The target is a type II toxin-antitoxin system death-on-curing family toxin from Bacillota.

Target sequence: MIRLTAKNVIALHKQMIEKTGGSYGVRDEGLLESALASPFMTYDQIELFPSVYQKAARLCFGFVKNHPFIDGNKRIGTQLMLILLKKSGIELFYTQEELIEVILHVADGTIGYEELLTWVLEHS

Starting binder: QQRRYEEYRAEFKEFAKDMIEEMKKDATDEEELEDIVEIVLIAAEVFVEIQMAFDLLRLLRRRRGGRGFGDDDDDDDFRRRRRRQ

Folding the sequences together gives this model.
């Protein structure tokens, strides 16, 4: 399983902001590290998110909810989720409206991690 | 949508180049460098998907009066000032 570093994600975010607009900057480095680490958390040496689907959904959810960047948290969270899935050989199928609606619902709190995971599984 | 895809494709050429140069500085061996290159190429493809989705969001905001989350720089509801709590 490939793991992106905070440095890698900051670089991706900076390029995304340059090309699509918004404000640069990390708002909270601790929340950034937490969002990157959460998919790989264990309890009693058992992974809490053992599948790549679970890790990808957790990664997206963490960035959207932790807000580690000044701006672009929805965009980077979505990007990281799709990168992880594609790197693992998983292609999702959705319309752009479906993608944006699910991410907006994560952001506004109407769906949680489990609902995001279900969405990912249903669109794989 | 195909026209928008082609416009973004030119931008992604520079995106991939810049990202590979930056991220390869952290590589410790050739296998890690190969992983970085693959990740950047995937990121470039995914970047198109994200851009098209958020361009659609901006269009829908204009037609619906801007309700709900707008673009990503509005972590607060609506287009008002940011709340950080």
């Amino acid at each position: 399983m490939i793991r992106l570093t905070a440095k890698n994600v900051i670089a991706l975010h900076k390029q995304m902001i340059e090309k699509t607009g918004g404000s640069y900057g990390v708002r909270d480095e601790g929340l950034l590290e937490s969002a990157l680490a959460s998919p790989f958390m264990t309890y009693d040496q058992i992974e809490l998110f053992p599948s790549v689907y679970q890790k990808a959904a957790r990664l997206c959810f963490g960035f959207v909810k932790n807000h580690p960047f000044i701006d672009g948290n929805k965009r980077i969270g979505t990007q990281l989720m799709l990168i992880l899935l594609k790197k693992s050989g998983i292609e999702l199928f959705y319309t752009q409206e479906e993608l944006i609606e699910v991410i907006l619902h994560v952001a506004d709190g109407t769906i949680g991690y489990e609902e995001l995971l279900t969405w990912v599984l249903e669109h794989s | 949508q195909q026209r928008r895809y082609e416009e973004y494709r030119a931008e992604f050429k520079e995106f991939a180049k810049d990202m590979i140069e930056e991220m390869k500085k952290d590589a410790t061996d050739e296998e890690e460098l190969e992983d970085i290159v693959e990740i950047v190429l995937i990121a470039a493809e995914v970047f198109v998907e994200i851009q098209m989705a958020f361009d659609l969001l901006r269009l829908l905001r204009r037609r619906r009066g801007g309700r709900g989350f707008g673009d990503d720089d509005d972590d607060d509801d609506f287009r008002r000032r940011r709340r950080r709590q």

Every structure and binding outcome here is computed; none has been measured.

## D74E in the loop

How does the binder substitution D74E look for binding? Unremarkable, with predicted binding unchanged. D74 only grazes the target's D71 and K74, and the longer glutamate grazes just K74. Neither acid has much hold on the target, and the starting design remains the parent sequence.

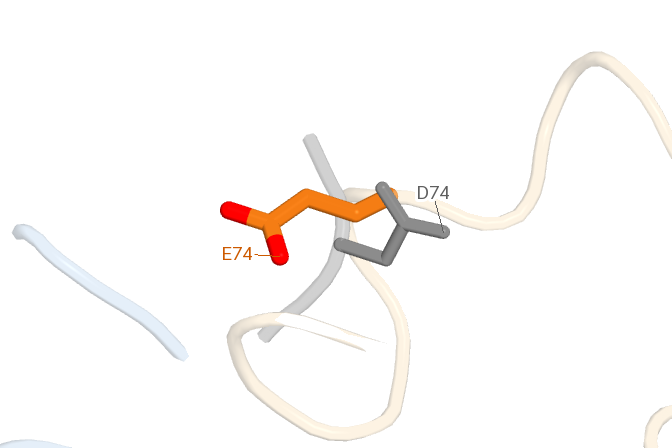
D74E, with the old side chain gray and the new one orange; target residues, otherwise blue, are too distant to be drawn. Dashes in these pictures mark polar contacts in a single prediction; only those that persist from model to model count as bonds in the text.

## D72S in the loop

Is binding lost with D72S? No, it is predicted to be preserved. Serine gives up the aspartate's salt bridge to the target's R75 and only brushes target K74, while the binder's D74 gains a hydrogen bond to target H67. The bridge seems dispensable or easily compensated. The parent sequence stays.

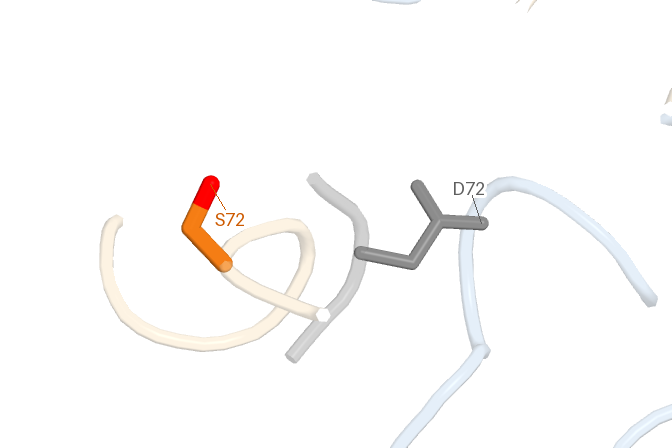
D72S, with the old binder laid onto the new pose and no target residue in range.

## R84Y in the third helix

Up, down, or flat: binding after R84Y? Flat, by prediction. Neither arginine nor tyrosine makes lasting contact with the target, which probably explains why trading a charge for a ring matters so little. The substitution is not kept.

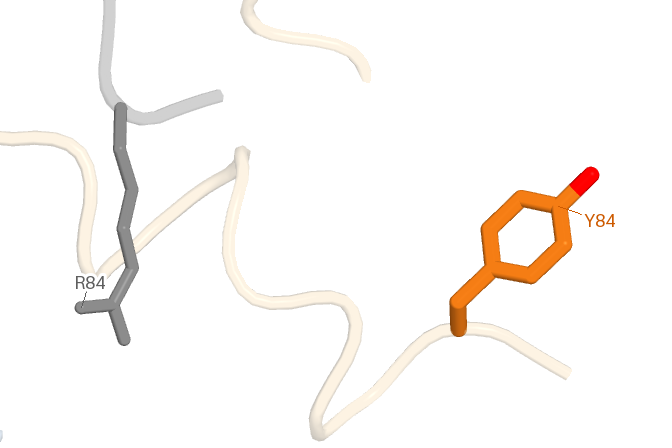
R84Y, with the old binder overlaid on the new pose and no target residue nearby.

## I50V in the second helix

Does I50V help or hurt? It helps predicted binding. I50 lies against the target's R75, T78 and Q79; valine, a carbon smaller, keeps T78 and Q79. Elsewhere, the binder's Y8 reaches target T20 and its E49 settles against target Y94, although its A43 loses a backbone hydrogen bond to target Q79. A smaller hydrophobic side chain may let the helix seat more comfortably. This mutant becomes the parent sequence.

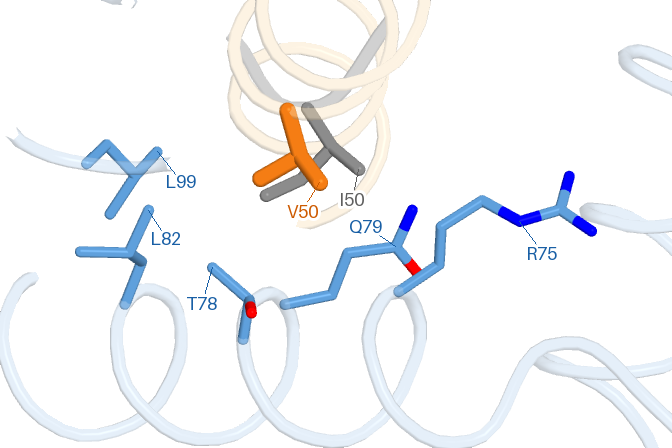
I50V among target residues R75, T78, Q79, L82 and L99.

## F54G in the second helix

Is this binder improved by F54G? It appears not; predicted binding worsens sharply. The phenylalanine rests on the target's K74, R75 and I100, and glycine holds none of them. Lysine and arginine have long hydrocarbon stems, so together with isoleucine they offer a surface for nonpolar packing. Glycine probably leaves that surface uncovered and may also loosen the helix. The parent sequence is retained.

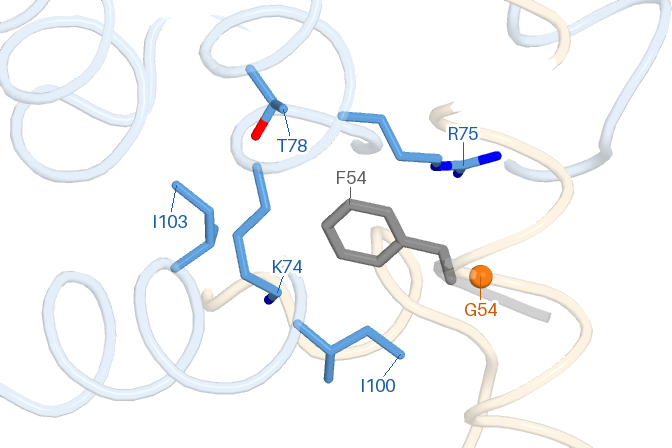
F54G with target residues K74, R75, T78, I100 and I103.

## E49L in the second helix

Does E49L disrupt the binder's association with the target? Yes, the modelled association is weaker. E49 lies against the target's Y94 and hydrogen-bonds to it. Leucine cannot form that side-chain bond and finds no stable contact in its place, suggesting that this site needs a polar partner. E49 stays.

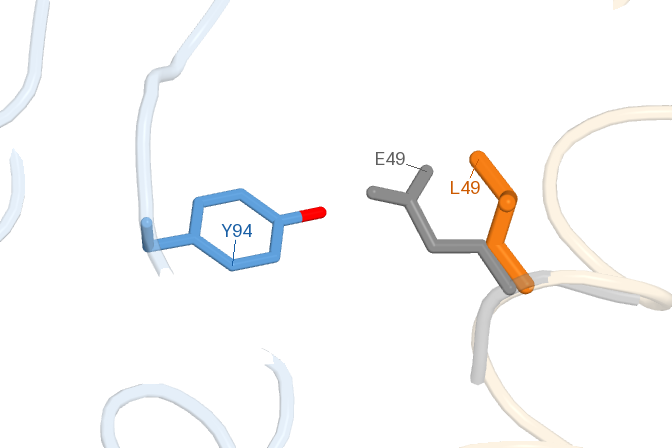
E49L beside target residue Y94.

## Q51F in the second helix

How does Q51F look for binding? Poor; predicted binding deteriorates. Q51 both touches and hydrogen-bonds to the target's T20. Phenylalanine keeps the touch without the bond, and the binder's Y8 loses T20 as well. An amide seems to suit this small hydroxyl-bearing residue better than a bulky ring does, and Q51 is retained.

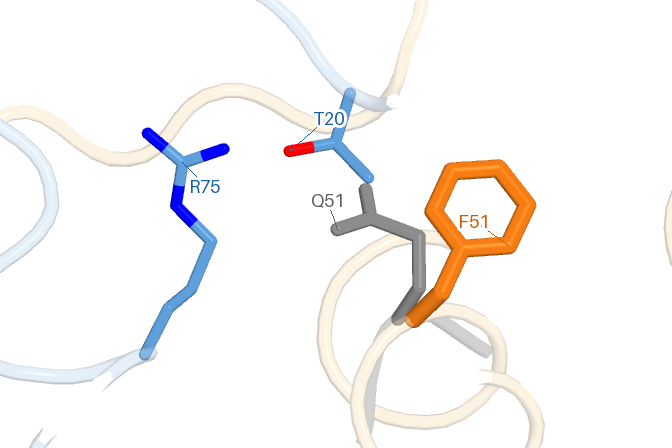
Q51F with target residues T20 and R75.

## V46A in the second helix

Is binding lost with V46A? No, the prediction is a gain. V46 presses on the target's Q79, L82 and I83, whereas alanine only skims these and K86. The binder shifts, and in its first helix F12 meets target L12 and Q15 while F15 meets target A11. Some contacts go, including hydrogen bonds from the binder's D74 to the target backbone. Removing bulk may allow a better overall fit, and alanine also favors helices. This mutant, carrying I50V and V46A, is the new parent sequence.

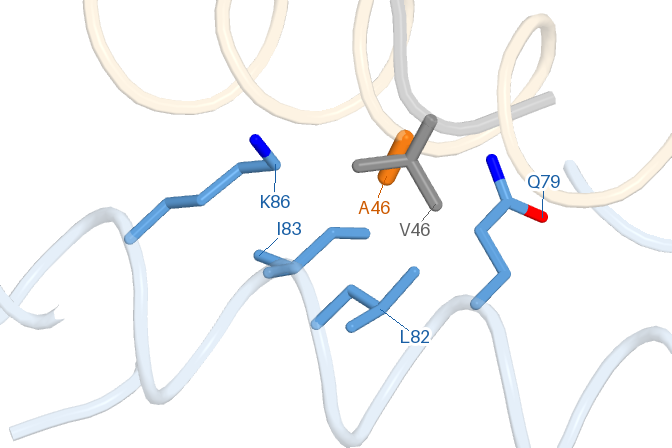
V46A facing target residues Q79, L82, I83 and K86.

## D72E in the loop

Up, down, or flat: binding after D72E? The prediction is flat. In this parent sequence, D72 hydrogen-bonds to the backbone of target G72 but sits against the like-charged target D71. Glutamate makes no lasting contact, so an attraction and a repulsion may vanish together. As with serine, the position seems tolerant, and the substitution is set aside.

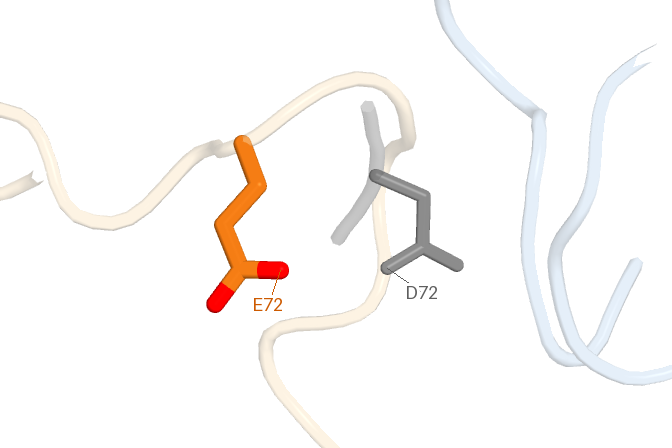
D72E, with the old binder laid onto the new pose and no target residue close enough to draw.

## I42N in the second helix

Does I42N help or hurt? It hurts predicted binding badly. I42 nestles against the target's I83, K86 and K87. Asparagine keeps I83 and K86 but loses K87, and the contacts that the binder's F12 and F15 gained with V46A disappear. A polar amide is probably a poor match for a patch made of isoleucine and lysine stems. I42 stays.

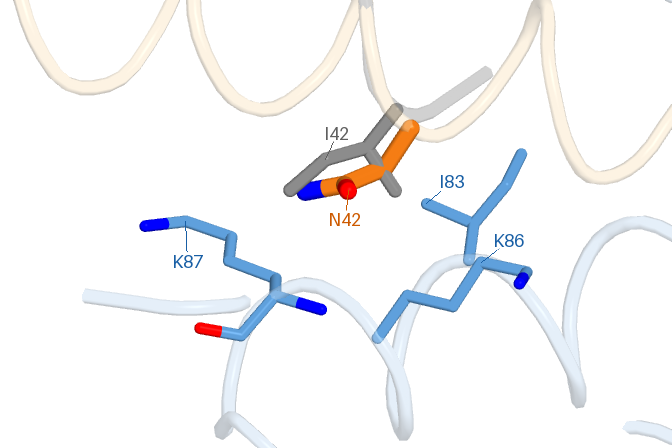
I42N against target residues I83, K86 and K87.

## D74V in the loop

Is this binder improved by D74V? It appears not; predicted binding is much the same. The aspartate here just brushes the target's H67 and D71, and valine brushes only D71. With glutamate and valine both tolerated, neither charge nor shape seems critical. The parent sequence stands.

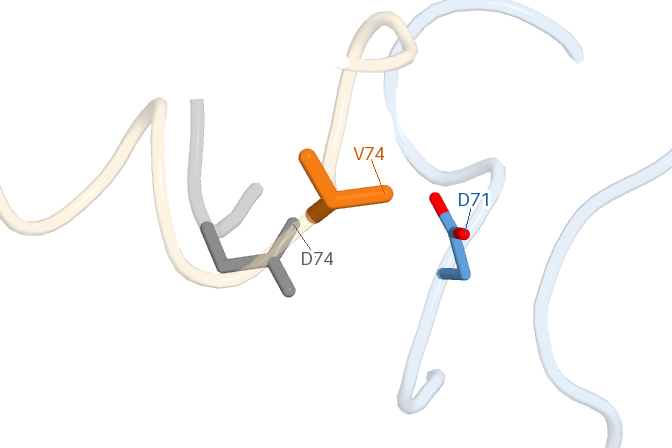
D74V near target residue D71.

## M23I in the first helix

Does M23I disrupt the binder's association with the target? Yes, and the predicted disruption is severe. M23 reaches the target's N8, while the shorter, branched isoleucine makes no lasting contact. Methionine's reach and flexibility may matter, though this lost contact hardly explains so large a drop. M23 is retained.

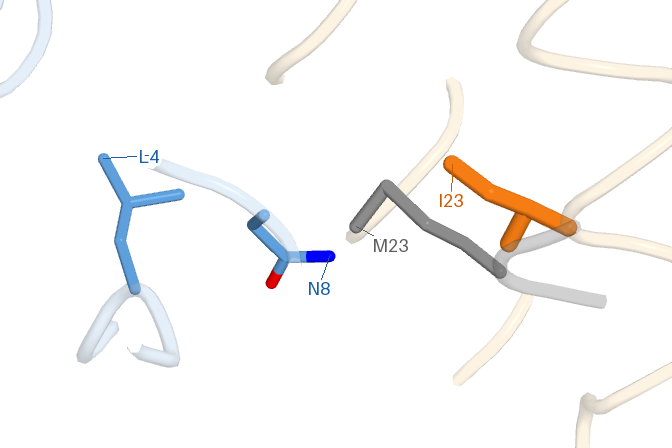
M23I with target residues L4 and N8.

## E11L in the first helix

How does E11L look for binding? Promising: predicted binding improves. E11 lies against the target's K19, whereas leucine lies against target T20, and the binder shifts. Its E14 now meets K19, its D18 forms a salt bridge with that lysine, and its M19 gains target A11, while its F12 loses target L12 and Q15. Leucine may suit the threonine's methyl group while leaving K19 to other acids. E11L joins I50V and V46A in the parent sequence.

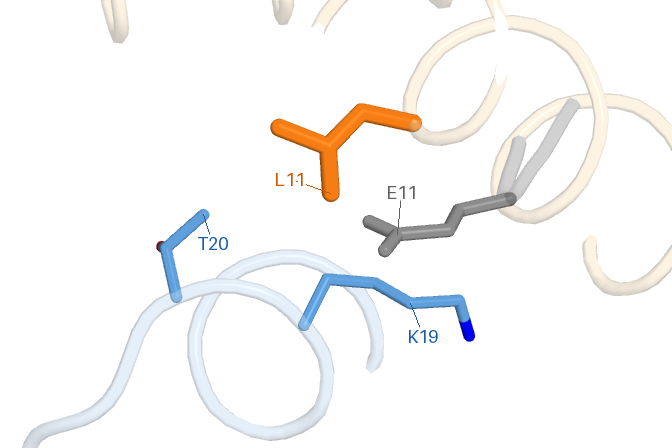
E11L beside target residues K19 and T20.

## M19F in the first helix

Is binding lost with M19F? Yes, predicted binding declines. M19 spans the target's A11, L12 and Q15. Phenylalanine keeps L12 and picks up target N8, but gives up A11 and Q15. The binder's neighboring F15 also stops packing against L12 and Q15, moving to target K19. A rigid ring seems to fit less well than a flexible chain, so M19 stays.

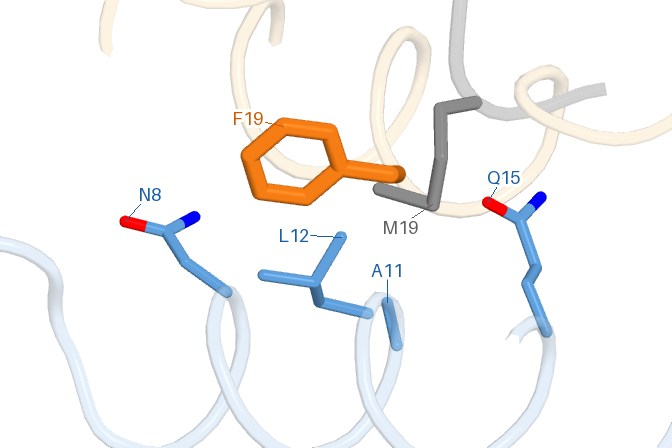
M19F among target residues N8, A11, L12 and Q15.

## R81N in the third helix

Up, down, or flat: binding after R81N? Flat, as modelled. Neither side chain engages the target in any lasting way. Contacts change elsewhere, with the binder's F78 reaching target R27 and its I39 leaving target I2, but to no evident net effect. The parent sequence is unchanged.

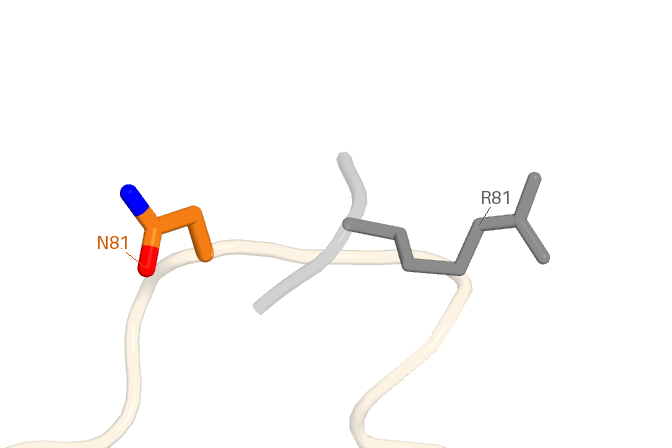
R81N, with the old binder superposed on the new pose and no target residue in range.

## D73P in the loop

Does D73P help or hurt? Neither, according to the prediction. D73 sits near the target's D71, another negative charge, and proline removes that pairing without making a contact of its own. The repulsion is probably mild, as it can be in a loop open to water. Proline is not carried forward.

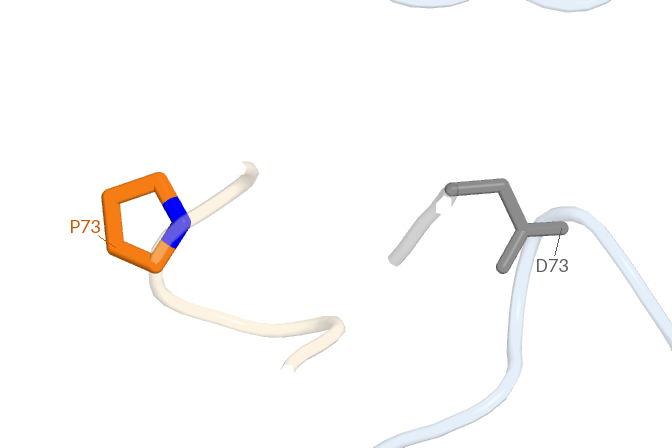
D73P, with the old binder laid onto the new pose and no target residue nearby.

## D77S in the third helix

Is this binder improved by D77S? It appears not; predicted binding holds level. D77 has no lasting target contact, and serine merely grazes target D71. The binder's D72 gains a backbone hydrogen bond to target K74, without apparent benefit. The parent sequence stays.

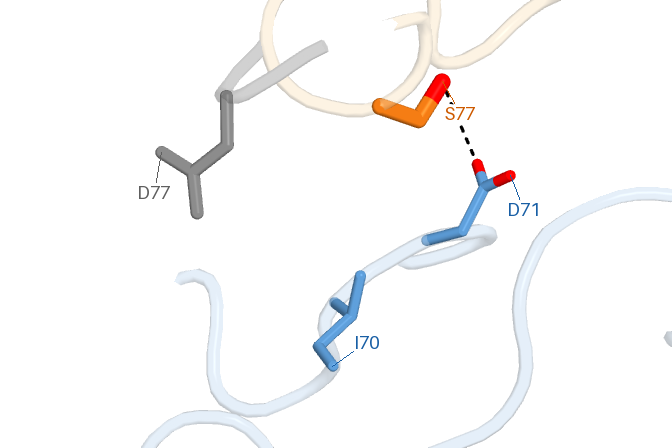
D77S near target residues I70 and D71.

## F54M in the second helix

Does F54M disrupt the binder's association with the target? No, predicted association is essentially unaffected. Of the phenylalanine's partners on the target, K74, R75 and I100, methionine keeps only R75, but the binder's A53 and L56 take up I100. Set beside the glycine mutant, this suggests that the position needs nonpolar bulk, though not necessarily a ring. With nothing gained, F54 stays.

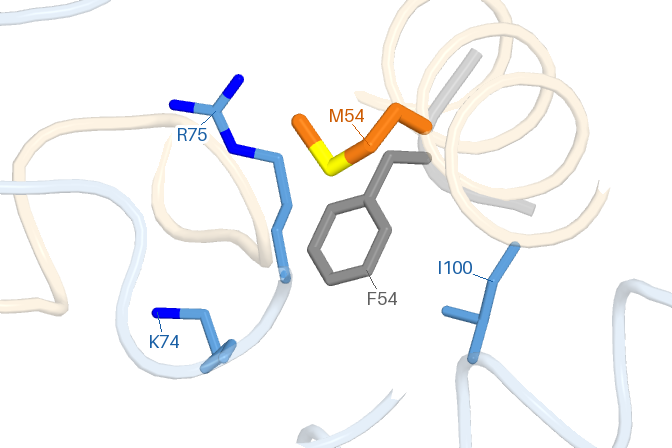
F54M with target residues K74, R75 and I100.

## What the target wants

The best design carries E11L, V46A and I50V. It is predicted to bind far better than the starting binder, with a confidently modelled interface.

Final binder: QQRRYEEYRALFKEFAKDMIEEMKKDATDEEELEDIVEIVLIAAEAFVEVQMAFDLLRLLRRRRGGRGFGDDDDDDDFRRRRRRQ

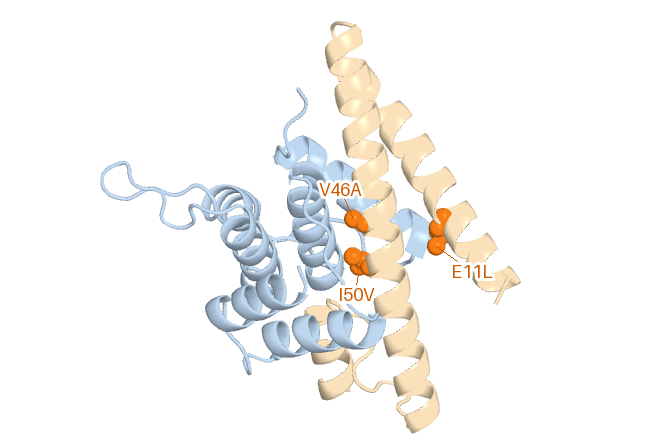
The final complex, with the target pale blue, the binder pale orange, and side chains that differ from the start as orange spheres.

The predictions favor an interface carried by the binder's first two helices. In the second, they favor substantial hydrophobic side chains at position 42, against target I83, K86 and K87, and at position 54, against target K74, R75 and I100. Between these they favor less bulk, with alanine at 46 and valine at 50 facing the target around Q79. Hydrogen-bonding side chains are preferred at 49 and 51, for target Y94 and T20.

In the first helix, the predictions favor leucine at 11, by target T20, and flexible methionine at 19, across target A11, L12 and Q15. Methionine is also preferred to isoleucine at 23, although it makes no lasting contact in the final model.

The substitutions to avoid, on these predictions, are asparagine at 42, glycine at 54, isoleucine at 23, leucine at 49 and phenylalanine at 19 or 51. Those tried in the acidic loop and third helix leave predicted binding about where it is, even when a salt bridge or a like-charge pairing is removed.